Reading an antibody interface on an ArsR family regulator

The target is an ArsR family transcriptional regulator from Archaeoglobi, or possibly one domain of it.

Target sequence: MSKWEEFSHSIDSSREYHERYHRALNNPKRREILKLLASGLSEDEIIRKLGLSRAEFDYHIQILIQGFCLERKDGRLVLTKEGNIINYL

The site is mostly helical and rich in charged and aromatic side chains. It takes in residues from Ser14 to Arg30 and a second patch around Tyr59. The binder is an antibody Fv, numbered sequentially along each chain. H: marks the heavy chain, L: marks the light chain, and unprefixed residues belong to the target.

Starting design: VH: EVQLQQSGAELVKPGASVKLSCTASGFSFIGSQFHWVKQRPEQGLEWIGRIIPLYGSTKYDPKFQGKATITADTSSNTAYLQLSSLTSEDTAVYYCARGDNLEYWGQGTTLTVSS VL: DIVLTQSQKFMSTSVGDRVSVTCKASQNIYDELAWYQQKPGQSPKALIYSADTRQSGVPDRFTGSGSGTDFTLTISNVQSEDLAEYFCQQNVIDPLTFGGGTKLEIK

Here is the predicted structure of the unmutated complex.
């Protein structure tokens, strides 16, 4: 069961899900982070490649998690099914 | 190429309502946002709100709640801005913009509210 | 609401020059800043998003820089067609807000 399915139990929850997911994908650097994670790059490699500060990276990761694109499991970033959708656009 | 075609200029009386339209053509991401932006020389650019047409979800600047209503018709790729209880403060150029980063802008619609 | 301040309302330059338009945010907006160009009588045109990423078709002479609260649009090798007003815009928190604009004149 996807995180989207677990979260979305009502019309209000479904609307909030769409708003958070859309926000997650509305910045090109967030979309690029998802692509690079899907390609197997580490957090440090992504930060260097995109020229981000740690604070900027952490901000974008927070938005991606809130948008159901990423999870932290035992301190590691894990791409969700919803987060991998950028590759099919 | 993405193009946004807005409806024509409007001259209306105070107290009336008006509905402006913005039609997208070309390739576009169906989940993209439509935004409405108001421009007056003294006030600059003011974001009114947005809609995600696929889901029908909207957000508004609180200053425009009760004034503006944003809707969309996904079958015609058209977004609408309805403005109610018009006053002289509503005289402005209104732009639609599409894309997650407001990449594409329409030509603008001039609304004049005059008694 | 996040206030974006473009402290210079007018700037004057010559073809071939380098100019910088500044934008200061009232709070940390990370990299969520865009730049728009509006030529006289025209609608805004997107130039830069995510602080430093050029939109497709925008000449290399337009570069964006900055993060946090201080942002700059730099136009190198200014051309006569760069006569326009330039606006910054933030996308961190609703409502989206724009800077007051900087009018660039070409001598």

All structures and binding changes here come from a model's predictions, and none is measured.

How does predicted binding shift, if at all, with L:Y30S and L:Y49R? It shifts downward. In the starting design, L:Tyr30 in CDR-L1 rests against Tyr59, and the framework residue L:Tyr49 against Pro28. Serine offers little packing surface, and arginine brings positive charge near Lys29. Either could hurt, but the variant cannot be placed reliably, so its contacts are unknown.

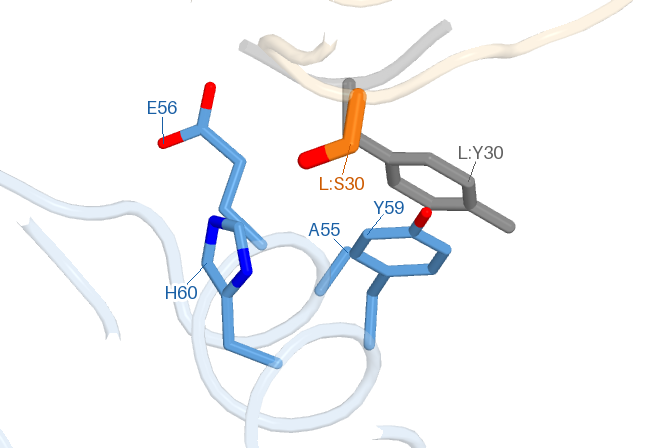
L:Y30S near Glu56, Tyr59 and His60, with the old side chain gray, the new one orange and target residues blue. Here and below, any dashes link polar atoms that lie close in one sampled model; a bond that most other predictions lack is treated as absent in the text.

Do H:Y55L and H:T58W cost anything in modelled binding? Yes, binding is lost. Both lie in CDR-H2, where H:Tyr55 leans on His18 and H:Thr58 only grazes Arg15 and Glu19. Losing a flat ring or fitting in a bulky tryptophan may be the trouble, though no dependable pose emerges to show which.

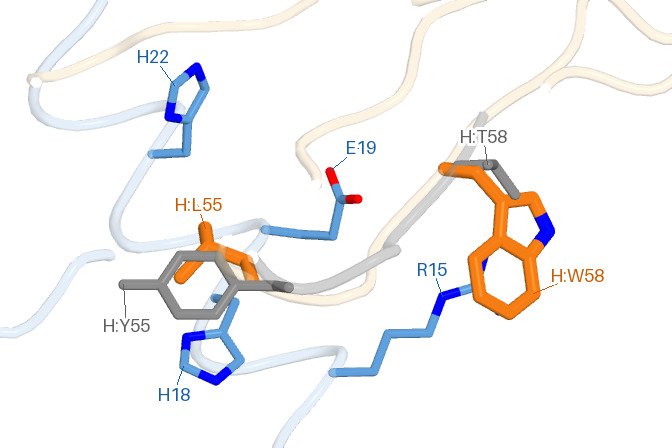
H:Y55L and H:T58W overlaid on the earlier pose, near Arg15, His18, Glu19 and His22.

What do H:S57L, L:Y30D and L:N91D do to predicted affinity? It decreases sharply. The small H:Ser57 of CDR-H2 lies against Arg15, where leucine may not fit. Aspartates replace the ring that meets Tyr59 and a CDR-L3 asparagine that brushes Arg23 and Asn26. With the pose uncertain, blame cannot be assigned.

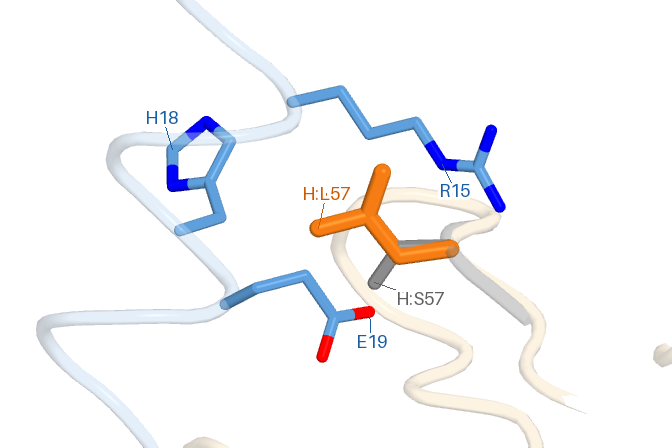
H:S57L overlaid on the earlier pose, near Arg15, His18 and Glu19.

Do H:S57K and L:S50I push computed affinity up or down? Down, a long way. Lysine would put like charge beside Arg15. L:Ser50 in CDR-L2 nestles against Pro28 and Lys29 and hydrogen-bonds to Asn27, which an isoleucine side chain cannot do. Both explanations are inferences, as the model finds no convincing placement.

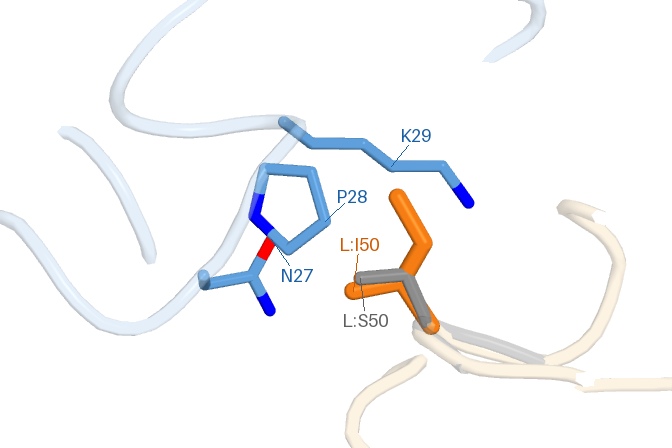
L:S50I overlaid on the earlier pose, near Asn27, Pro28 and Lys29.

Is the variant with H:K59Y, H:N101Y and L:E32L expected to keep, gain or lose binding? It is likely to lose a great deal. L:Glu32 in CDR-L1 forms a salt bridge with Arg30 and hydrogen bonds with Asn27 and Tyr59, all beyond leucine's chemistry. Tyrosines also replace H:Asn101 in CDR-H3, which bonds to the Asn26 backbone, and H:Lys59, at the edge of Glu19. The glutamate is a natural suspect, but the new contacts are unresolved.

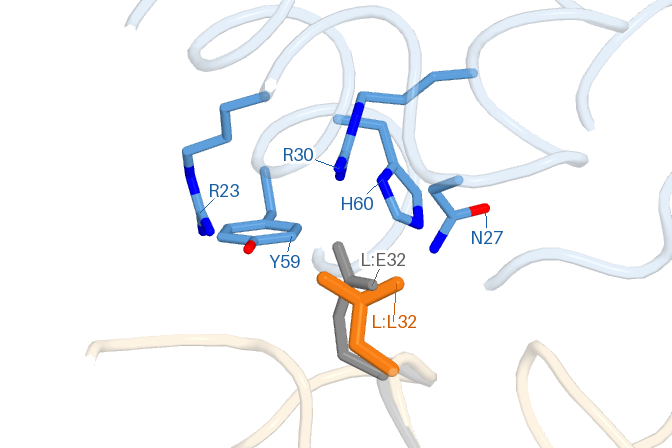
L:E32L overlaid on the earlier pose, near Arg23, Asn27, Arg30 and Tyr59.

How does predicted binding shift with H:F29Y and L:Y30Q? It hardly shifts. Neither ring at H:29 in CDR-H1 makes lasting contact with the target. L:Gln30 still lies against Tyr59, and L:Asp31 gains packing on Lys29, so an aromatic at L:30 appears dispensable. The starting design remains the running best.

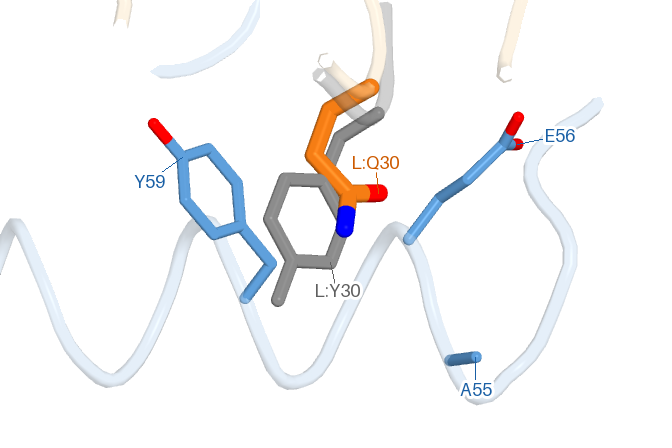
L:Y30Q near Ala55, Glu56 and Tyr59.

Do H:Y55F, L:N91Y and L:V92G cost any modelled binding? No, it roughly holds. H:Phe55 covers His18 without the hydroxyl, and L:Tyr91 merely skims Asn27. L:Gly92 keeps the hydrogen bond to Arg23, a backbone interaction. Hydrogen bonds from H:Asp100 to His22, H:Asn101 to Asn26 and L:Ser50 to Asn27 disappear, surprisingly without a clear penalty. Nothing is carried forward.

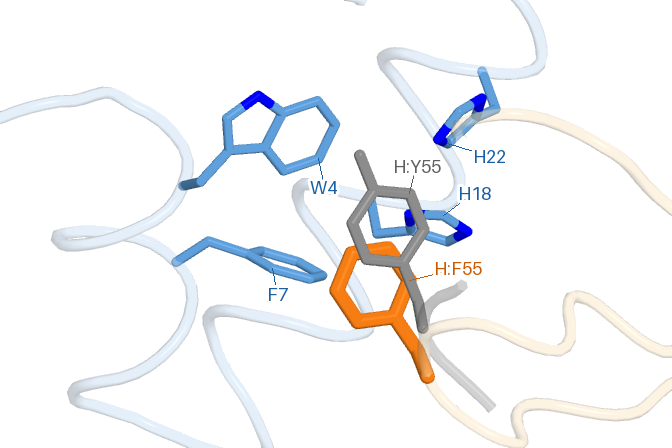
H:Y55F near Trp4, Phe7, His18 and His22.

What is the effect of L:Y30F and L:Y49N on predicted affinity? There is none to speak of. Phenylalanine preserves the packing on Tyr59, and asparagine still reaches Pro28. Neither tyrosine hydroxyl seems necessary, and the running best is unchanged.

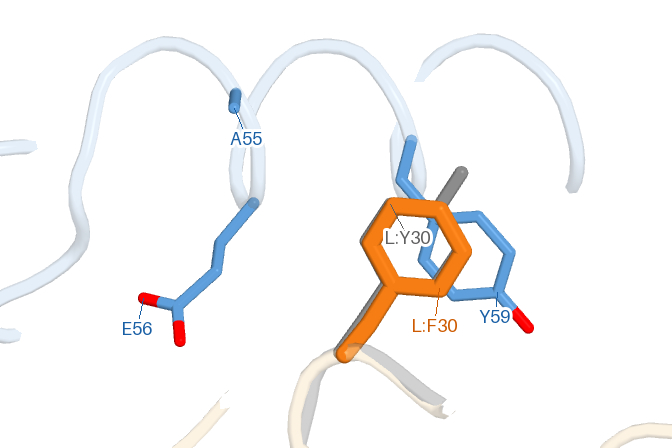
L:Y30F near Ala55, Glu56 and Tyr59.

Do L:Y49V, L:T53Y and L:V92F move computed affinity up or down? Up. Valine maintains contact with Pro28, and L:Tyr53 in CDR-L2 now joins it, where threonine only grazed Lys29. L:Phe92 keeps the backbone bond to Arg23 and adds packing on Tyr59. Aromatic rings sit well against proline and tyrosine, which plausibly explains the gain. All three substitutions enter the running best.

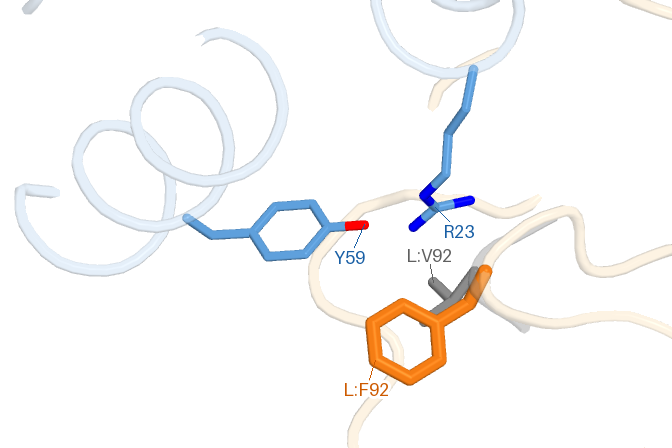
L:V92F near Arg23 and Tyr59.

Should H:T58G and H:D100R keep, gain or lose predicted binding? They are likely to keep it. Glycine gives up a marginal touch on Glu19. In CDR-H3, H:Arg100 retains the aspartate's packing on Asn26 and extends to Arg23, where repulsion may offset the added contact. H:Ser57 trades a hydrogen bond to Glu19 for one to Arg15. Neither substitution is retained.

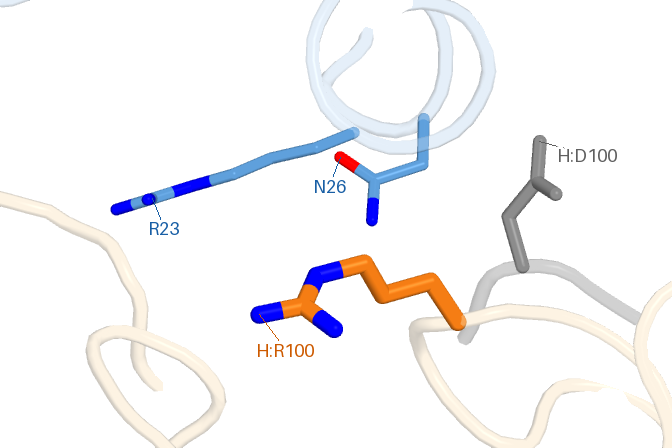
H:D100R near Arg23 and Asn26, with the old binder overlaid on the new pose.

Which way does modelled binding shift with H:L54S, L:V49Y and L:F92V? It shifts downward. H:54 in CDR-H2 has no stable contact before or after, and the restored L:Tyr49 still meets Pro28. L:Val92, however, loses the packing on Tyr59. That points toward the phenylalanine without isolating it, and L:Tyr53 does not preserve the gain in this combination.

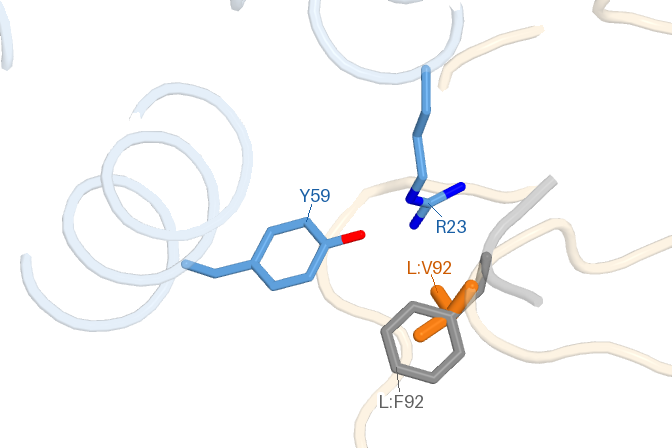
L:F92V near Arg23 and Tyr59.

Do H:S57G and H:E103D cost anything in predicted binding? No, the design gains binding. Glycine gives up the serine's packing on Arg15 and its hydrogen bond to Glu19, while H:103 in CDR-H3 has no persistent contact as either acid. The contacts do not explain the gain, though glycine may let its loop settle more comfortably. Both substitutions join the running best.

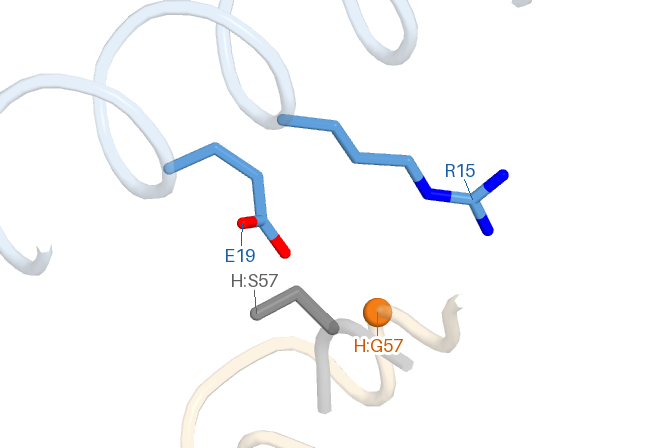
H:S57G near Arg15 and Glu19.

How do L:Y30V, L:D52G and L:Y53R affect computed affinity? It decreases steeply. They replace a ring lying on Ala55 and Tyr59, a CDR-L2 aspartate salt-bridged to Lys29, and the ring on Pro28. The loop also becomes more positive opposite a lysine. These changes may compound, but there is no trustworthy pose to inspect.

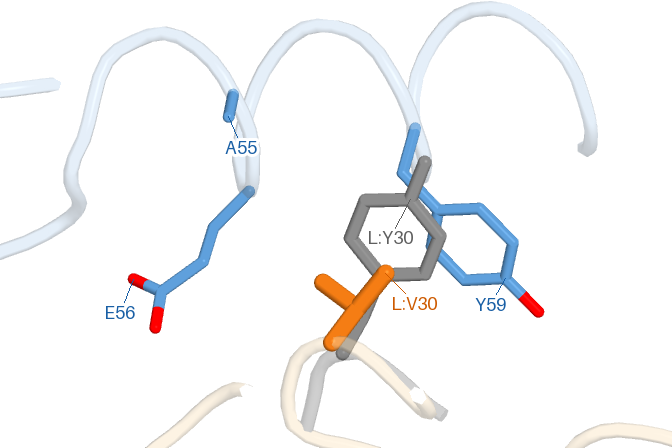
L:Y30V near Ala55, Glu56 and Tyr59.

Do H:G31S, H:Y55H and L:Y30R send predicted affinity up or down? Down. H:31 in CDR-H1 scarcely reaches His22 either way, and H:His55 touches Arg15 as well as His18. L:Arg30 keeps Tyr59 but loses Ala55. Elsewhere, L:Ser50 loses packing on Lys29 and L:Ser67 its hydrogen bond to Glu56. These light-chain losses may outweigh new contacts with His18, Glu19 and Asn27.

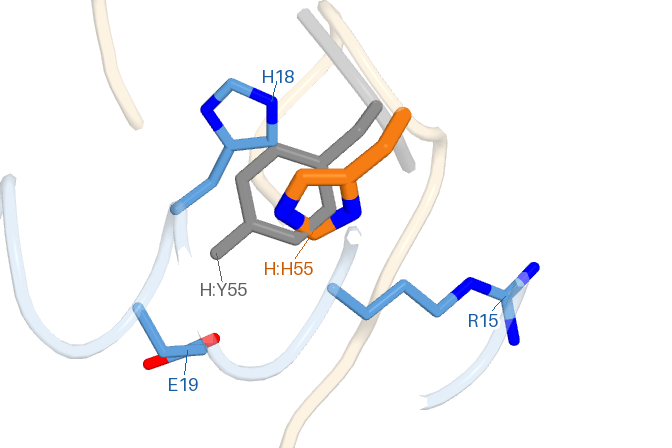
H:Y55H near Arg15, His18 and Glu19.

Are H:I52L and H:Y55R expected to keep, gain or lose binding? They are likely to keep it. In CDR-H2, H:Leu52 preserves the isoleucine's packing on His22 and also reaches Glu19. H:Arg55 lies along His18 and hydrogen-bonds to it, showing that a long polar side chain can stand in for the ring. The extra contacts bring no clear advantage, and the running best stays.

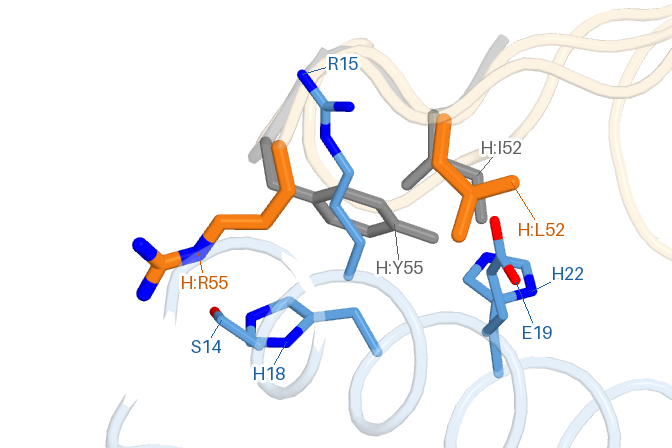
H:Y55R and H:I52L near Ser14, Arg15, His18, Glu19 and His22.

How does predicted binding shift with H:Q33A, H:Y55E and L:D52N? It shifts upward. In CDR-H1, H:Ala33 replaces a hydrogen bond to His22 with simple packing. H:Glu55 stays against His18 and hydrogen-bonds to Ser14, while H:Ile52 gains contact with Glu19 and H:Leu54 with His18. L:Asn52 turns the Lys29 salt bridge into a hydrogen bond. A closer fit of CDR-H2 along the helix is a plausible cause, though no substitution can claim sole credit. All three pass into the running best.

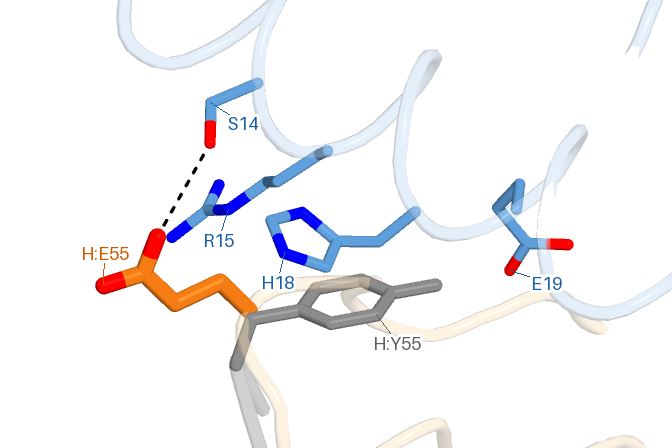
H:Y55E near Ser14, Arg15, His18 and Glu19.

Do H:E55D, H:D100W and L:D31F cost any modelled binding? Yes, much is lost. The shorter H:Asp55 bonds to His18 instead of Ser14, and H:Trp100 adds packing on His22. In CDR-L1, L:Phe31 lies against Glu56 and Tyr59 and removes a like-charge pairing with Glu56, but forfeits the salt bridge to Lys29 and the hydrogen bond to His60. L:Ser50 also loses its backbone bond to Lys29. Added packing and a new salt bridge from H:Lys59 to Glu19 apparently cannot compensate.

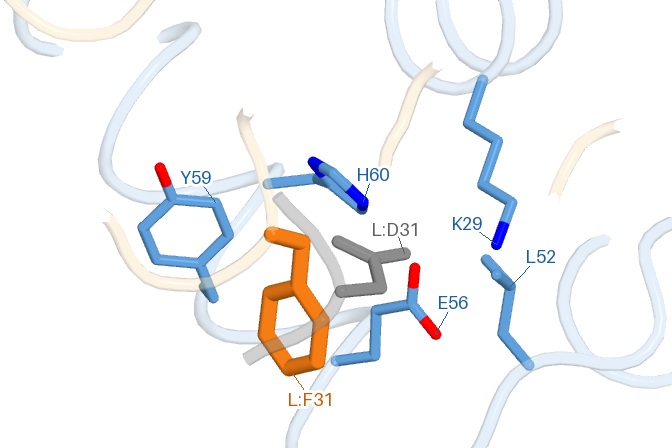
L:D31F near Lys29, Glu56, Tyr59 and His60.

The best design overall carries H:Q33A, H:Y55E, H:S57G, H:E103D, L:Y49V, L:D52N, L:T53Y and L:V92F. It is predicted to bind far better than the starting design, with a confidently modelled interface.

Final design: VH: EVQLQQSGAELVKPGASVKLSCTASGFSFIGSAFHWVKQRPEQGLEWIGRIIPLEGGTKYDPKFQGKATITADTSSNTAYLQLSSLTSEDTAVYYCARGDNLDYWGQGTTLTVSS VL: DIVLTQSQKFMSTSVGDRVSVTCKASQNIYDELAWYQQKPGQSPKALIVSANYRQSGVPDRFTGSGSGTDFTLTISNVQSEDLAEYFCQQNFIDPLTFGGGTKLEIK

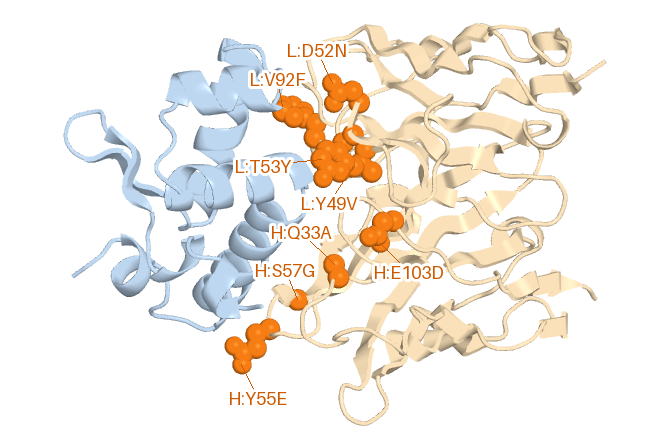
The final complex, with the target pale blue, the binder pale orange and side chains that differ from the start as orange spheres.

The predictions favor a light chain that offers polar partners to the target's basic residues. L:Glu32 pairs with Arg23 and Arg30 and bonds to Asn27 and Tyr59, L:Asp31 engages Lys29 and His60, and the small L:Ser50 bonds to Asn27 and Lys29. At L:52, neutral asparagine can serve Lys29. Around this network, the favored design packs L:Val49 and L:Tyr53 on Pro28, and L:Phe92 and L:Tyr30 on Tyr59. Phenylalanine or glutamine also appears acceptable at L:30.

On the heavy chain, the predictions favor compact nonpolar residues at H:33 and H:52 against His22, H:Arg50 opposite Glu19, and glycine at H:57. H:55 accepts several side chains against His18, with glutamate also reaching Ser14.

The changes to avoid are hydrophobic replacements at L:31, L:32 or L:50, large residues at H:57, and short side chains at L:30. Each was tried only alongside other substitutions, so these cautions rest on combinations that are predicted to bind more weakly.